# Mutations in a minibinder against Bacillus cytotoxicus Bcer98_0913

Our target is Bcer98_0913, a UPF0738 protein from Bacillus cytotoxicus. The site we are looking at spans several strands, a neighbouring helical region and the loops around them.

The target sequence: MQNKIQVKSVKERENALIFCAENTEIEVKELTARNHVLVDSDHLSFLYILENESSFVYVSIPHTCWEAMREAMQQDKKMFVHVNDMEIELEQLKEELEYLIRNIEGNANYGEELVSAVEKVFL

The starting binder, 69 residues long: QPNEGLSRRERREVEREEIERHIARNVKIFQELFAEYQAAGGADQEEIGIYMKIVATRIAGLLSQLAGL

This is the structural model for those sequences.
Amino acid sequence: MQNKIQVKSVKERENALIFCAENTEIEVKELTARNHVLVDSDHLSFLYILENESSFVYVSIPHTCWEAMREAMQQDKKMFVHVNDMEIELEQLKEELEYLIRNIEGNANYGEELVSAVEKVFL
Amino acid sequence: QPNEGLSRRERREVEREEIERHIARNVKIFQELFAEYQAAGGADQEEIGIYMKIVATRIAGLLSQLAGL
């Protein structure tokens, strides 16, 4: 998938959570946060939208990272993606997820597996 | 206790407006993806189509939530 930054692990710092992503050939130096999150039910992942002048680039945060993410949200830590040589803040990720989780709760449109995983970790 | 509270009708209206704003945001994202979809070909177009489906699923969820008010 050509416009996807794949998170593989997390690293905790005192005041931040870092989503550690695979290296990519995507040009990351011009990416900025779009402050929007999508749900990828097929991969049990949240997609945070980054953008440049011409396209969206999606940071994929798989369910295996969600418990650490929940804890960072509860502690009001900033959250970043580390990809290649860059750290990019995922601005307003907490706010976007909190709203999105309310939209997912009990909502069959997202598929049973995705809904169950969200409820288990966040609710 | 003189806090100005919202009535139940007013709380539903605030919630409706919030849902409608999120629908509008997702529609805008969908429209931008569609413009990219029309300009793309091959694997790029297929990938953009996948993200359009994801956004449509989010909009459907929001519409379902709105209908429940």
């Amino acid at each position: 998938m050509q416009n996807k930054i794949q998170v593989k692990s997390v690293k905790e710092r005192e005041n931040a959570l870092i989503f550690c992503a695979e290296n990519t050939e995507i040009e990351v130096k011009e990416l900025t946060a779009r402050n929007h999150v999508l749900v990828d039910s097929d991969h049990l992942s949240f997609l945070y939208i980054l953008e440049n002048e011409s396209s969206f680039v999606y940071v994929s945060i798989p369910h295996t990272c969600w418990e650490a993410m929940r804890e960072a949200m509860q502690q009001d830590k900033k959250m970043f993606v580390h990809v290649n040589d860059m750290e990019i803040e995922l601005e307003q990720l907490k706010e976007e997820l909190e709203y999105l989780i309310r939209n997912i709760e009990g909502n069959a449109n997202y598929g049973e597996e995705l809904v169950s995983a969200v409820e288990k970790v966040f609710l | 206790q003189p806090n100005e509270g919202l009535s139940r009708r007013e709380r539903r209206e605030v919630e409706r407006e919030e849902i409608e704003r999120h629908i509008a945001r997702n529609v805008k994202i969908f429209q931008e993806l569609f413009a990219e979809y029309q300009a793309a070909g091959g694997a790029d177009q297929e990938e953009i189509g996948i993200y359009m489906k994801i956004v449509a699923t989010r909009i459907a969820g929001l519409l379902s939530q709105l209908a429940g008010l």

The binder presents two helices. Helix 1 runs from target Y99 past H36 and R34 to F56, while helix 2 runs from target M1 across L38 to L100 and Y110. Each mutant alters the template, meaning the best binder so far. Every structure we discuss, and every gain, loss or lack of effect, is a computed estimate rather than a measurement.

1. We begin in helix 1 with I19A and I29L. I19 only grazes target Y99, whereas I29 lies against target R34, H36, I49 and F56. The mutant scores above the starting design and becomes the template. A19 still grazes Y99, L29 keeps I49 and F56, and like-charge encounters of binder K28 and E32 disappear. Less repulsion may help, though we cannot credit either mutation alone.

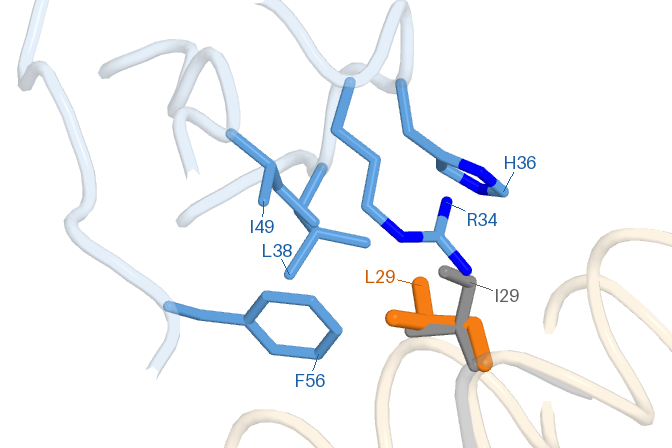
I29L, with the old side chain in gray, the new one in orange, and target R34, H36, L38, I49 and F56 in blue. In every panel, a dashed line is a polar contact in that particular model; the text counts only contacts that most of the models share.

2. Next come H22I, K28E and E32V, all in helix 1. H22 rests on target Y99, K28 brushes target R34, and E32 forms a salt bridge with R34 while touching target F56. The combination is predicted to be severely damaging. No reliable binding arrangement emerges, so blaming the removal of E32's charge would be a guess.

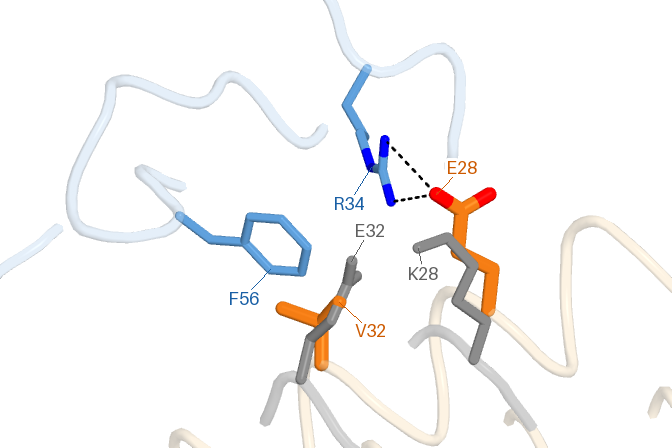
E32V and K28E beside target R34 and F56.

3. R25Y and R58F replace an arginine in each helix. R25 bonds to the backbone of target N35, touches H36 and pairs with E96; R58 leans on target L100. The pair is predicted to boost binding, and we carry both forward. Y25 hydrogen-bonds to target R34 and keeps H36, while F58 covers target L38 and L100. Extra hydrophobic contact may contribute, as may new backbone bonds from binder E47 to target Q2 and N3.

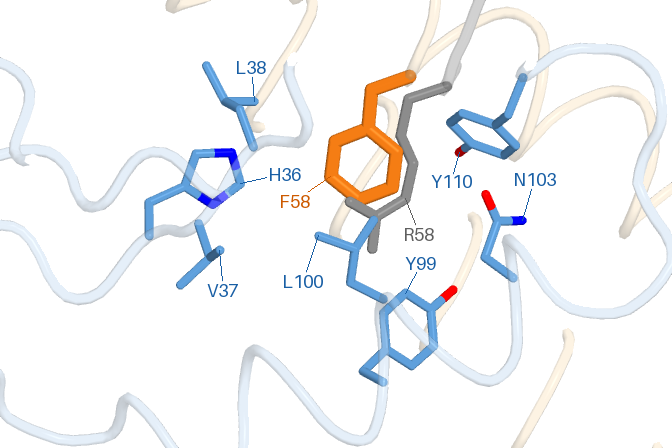
R58F among target L38, Y99, L100 and Y110.

4. Now consider A19F and Q65T. A19 skims target Y99, and Q65, in helix 2, hydrogen-bonds to target N103. This mutant scores below the template. F19 meets Y99 and N103, and T65 bonds to target N103 and N107, but binder T57 leaves target Y110. The local gains may come at a cost elsewhere.

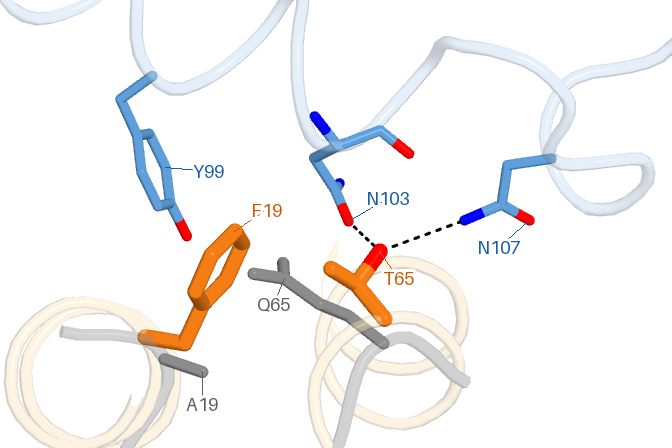
Q65T and A19F near target Y99, N103 and N107.

5. E36A comes with Y51M. E36, in helix 1, lightly touches target S54, S55 and F56; Y51, in helix 2, sits on target L47 and Y58. By the model, this mutant is less likely to bind. A36 makes no lasting contact, and M51 keeps both partners. Binder E18 and E32 lose their salt bridges to target R102 and R34, suggesting an indirect cost.

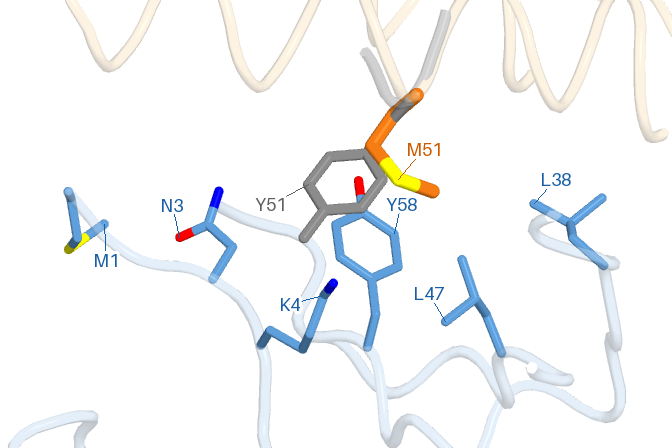
Y51M with target M1, L38, L47 and Y58.

6. Here we have E36H, D44Y and F58W. E36 grazes the target around F56, D44 in helix 2 brushes target Q2, and F58 covers target L38 and L100. Together they are predicted to diminish binding. H36 of the binder reaches F56, and Y44 bonds to target N3. W58 keeps L100 but trades L38 for target Y99, N103 and Y110. Leaving L38 may matter, as may binder Y25's detachment from target R34 and H36.

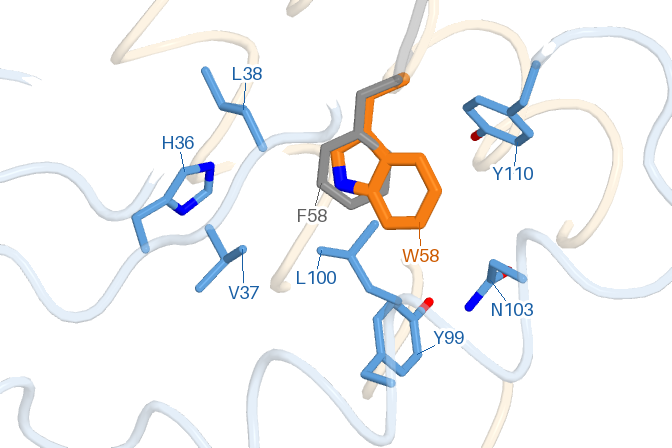
F58W among target L38, Y99, L100, N103 and Y110.

7. Take A19F, I54W and G61H. A19 skims target Y99; in helix 2, I54 contacts target L38 and D40, and G61 just reaches the target around N103 and Y110. The set is predicted to be damaging. The binder docks differently, with F19 at target Q2 and both W54 and H61 at target F56. Perhaps the original arrangement cannot accommodate so much added bulk.

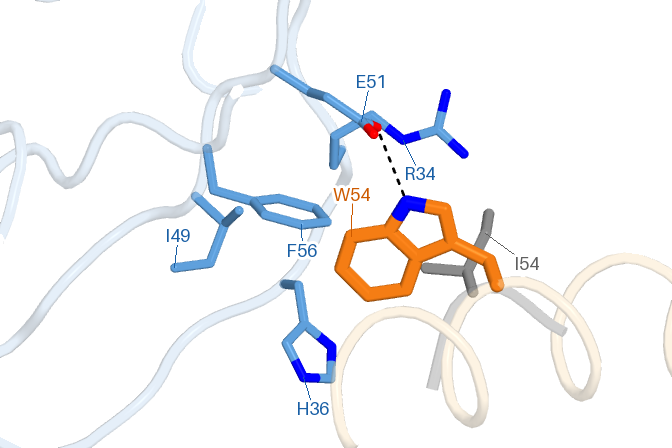
I54W near target R34, H36, I49, E51 and F56, with the old binder overlaid on the new pose.

8. E32W and E47Q remove two negative charges. E32 engages target R34 and F56, while E47, in helix 2, lies along target M1, Q2 and N3. The result scores below the template. W32 contacts target S54, S55 and F56, and Q47 holds only M1. The lost R34 salt bridge and backbone bonds to Q2 and N3 are plausible causes.

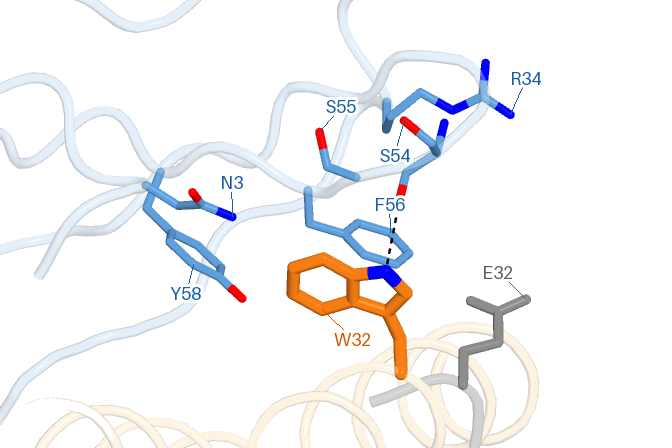
E32W beside target R34, S54, S55 and F56.

9. We turn to P2N and F58R. P2 sits in a loop without a lasting target contact, and F58 rests on target L38 and L100. The change is predicted to be advantageous, and both mutations enter the template. N2 stays unengaged. R58 keeps both leucines, adds target Y110 and bonds to the backbone of target V37. Arginine's greasy stem and polar tip may suit this mixed surface, though the mutations are not tested apart.

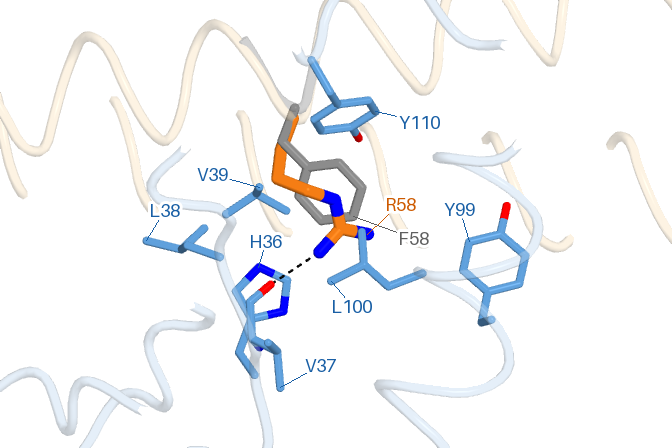
F58R among target V37, L38, L100 and Y110.

10. E32Y and E36M lie a helical turn apart. Both glutamates touch target F56, and E32 also pairs with target R34. This mutant scores far below the template. Y32 bonds to target N3 and lies on S55 and F56, while M36 scarcely reaches N3. Target R34 loses its bonds to binder positions 32 and 25, a likely part of the cost.

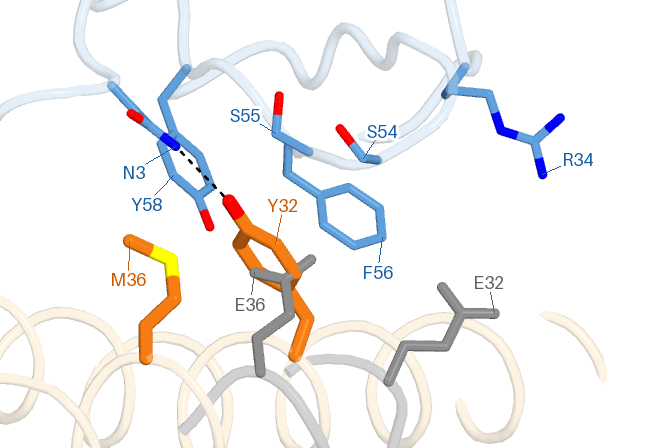
E32Y and E36M with target N3, R34, S55 and F56.

11. In helix 2, we have D44E and Y51F. D44 brushes target Q2, and Y51 contacts target L47 and Y58. These mutations are predicted to diminish binding. E44 finds no stable partner, F51 retains only Y58, and binder E32 and L33 release target F56. Tyrosine may help seat the binder in a way that neither phenylalanine nor methionine does.

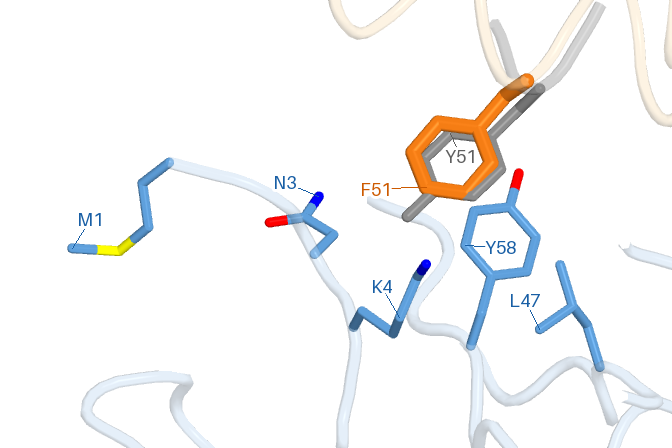
Y51F near target M1, L47 and Y58.

12. What about H22R with G61A? H22 lies on target Y99, and the backbone of G61 hydrogen-bonds to target N103 and N107. The model makes this mutant much less likely to bind. R22 keeps Y99 and pairs with target E96; A61 keeps N103 and touches target Y110 but loses N107. Even a methyl group may crowd this close approach, although R22 could share the blame.

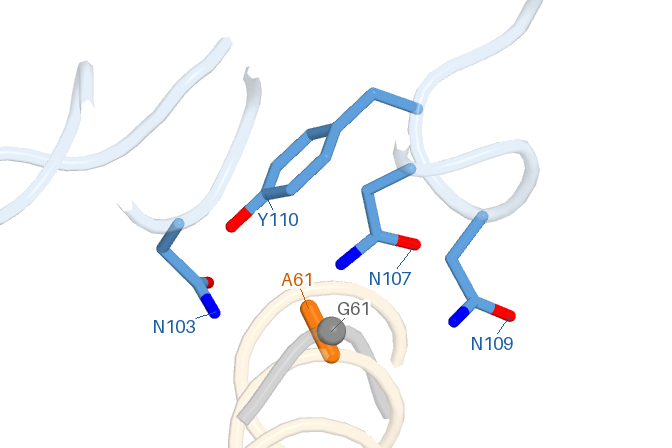
G61A among target N103, N107, N109 and Y110.

13. I54D and Q65Y both alter helix 2. I54 nestles against target L38, D40 and L47, and Q65 bonds to target N103. The pair is predicted to be highly damaging. D54 bonds to target Y110 and the V39 backbone, while Y65 has no lasting contact. A carboxylate probably suits a patch of leucines and aspartate poorly, and losing the N103 bond may add to that.

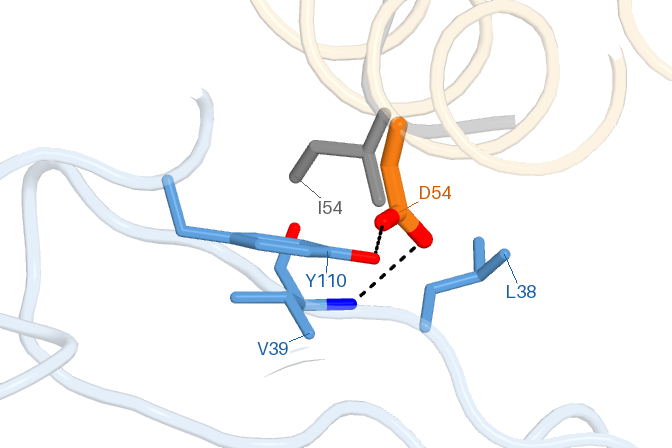
I54D near target L38, V39 and Y110, with the old binder overlaid on the new pose.

14. Back in helix 1, H22R is paired with L29V. H22 touches target Y99, and L29 lies against target I49 and F56. The mutant scores far below the template. The binder cannot be placed with confidence, leaving no contacts to interpret. Valine is shorter and less suited to helices than leucine, but H22R is equally suspect.

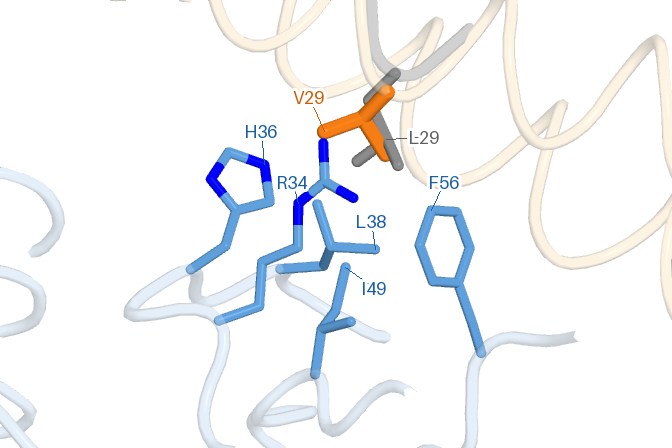
L29V with target H36, L38, I49 and F56.

15. E18F and E47L make two glutamates hydrophobic. E18, in helix 1, rests on target Y99; E47 touches target M1 and bonds to the backbone of Q2 and N3. The mutations are predicted to diminish binding sharply, and no dependable complex results. Leucine's side chain cannot make those hydrogen bonds, which offers one possible explanation.

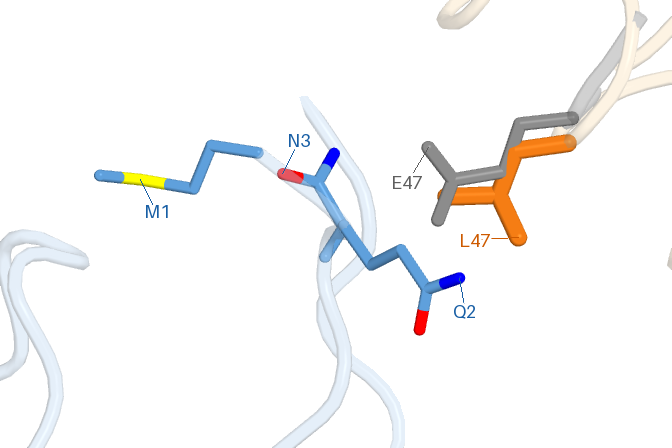
E47L beside target M1, Q2 and N3.

16. Now take E32I and S64T. E32 engages target R34 and F56, and S64, in helix 2, bonds to target N109. By the model, this mutant is far less likely to bind. The binder shifts, leaving I32 on target H36 and F56 and T64 unengaged. Loss of the R34 salt bridge is again a plausible cause.

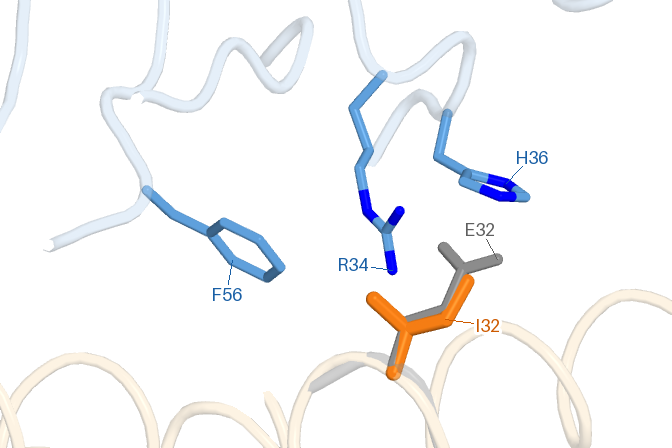
E32I near target R34, H36 and F56, with the old binder overlaid on the new pose.

17. Consider Y25R, E36M and S64T. Y25 bonds to target R34 and touches H36, E36 lies on target F56, and S64 bonds to target N109. The trio is predicted to boost binding, and all three are kept. R25 bonds to the backbone of target N35 and pairs with target E96, while M36 and T64 preserve their predecessors' contacts. Binder L29 also gains target H36 and L38. The salt bridge and fuller packing may both help, though no mutation is isolated.

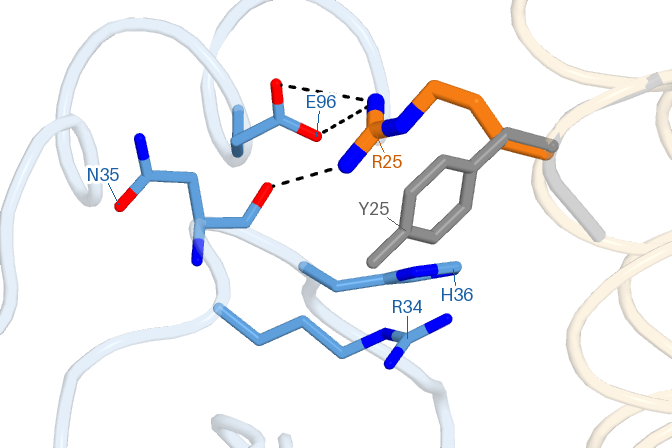
Y25R among target R34, N35, H36 and E96.

Mutant 17 is the best overall and scores far above the starting design. It carries P2N, I19A, I29L, E36M and S64T, with the starting arginines back at 25 and 58, and its interface is predicted with confidence.

Its sequence: QNNEGLSRRERREVEREEAERHIARNVKLFQELFAMYQAAGGADQEEIGIYMKIVATRIAGLLTQLAGL

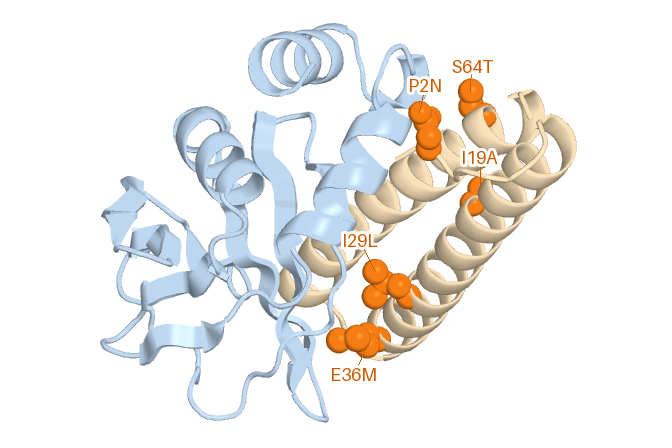
The final complex, with the target in pale blue, the binder in pale orange and side chains that differ from the start as orange spheres.

So what does this target want? Because the mutations come in groups, our reading of each position is an inference. On helix 1, the predictions favor leucine at 29 against target H36, L38, I49 and F56, with nonpolar L33 and M36 also covering F56. They favor glutamate at 32 opposite target R34, and histidine at 22 on target Y99: every mutant replacing either scores below its template. At 25, arginine complements target E96, although tyrosine also appears in an improved design.

On helix 2, they favor glutamate at 47 for the target's N-terminal backbone, tyrosine at 51 on target L47 and Y58, and a medium-sized hydrophobic residue at 54 on target L38. Arginine at 58 combines packing with hydrogen bonds, while glycine at 61 and polar residues at 64 and 65 meet the target's asparagines N103, N107 and N109. The predictions argue against removing the charge at 32 or 47, putting charge or bulk at 54, or enlarging 61. They also counsel caution with added aromatic rings, which here often gain a local contact while the design as a whole scores lower.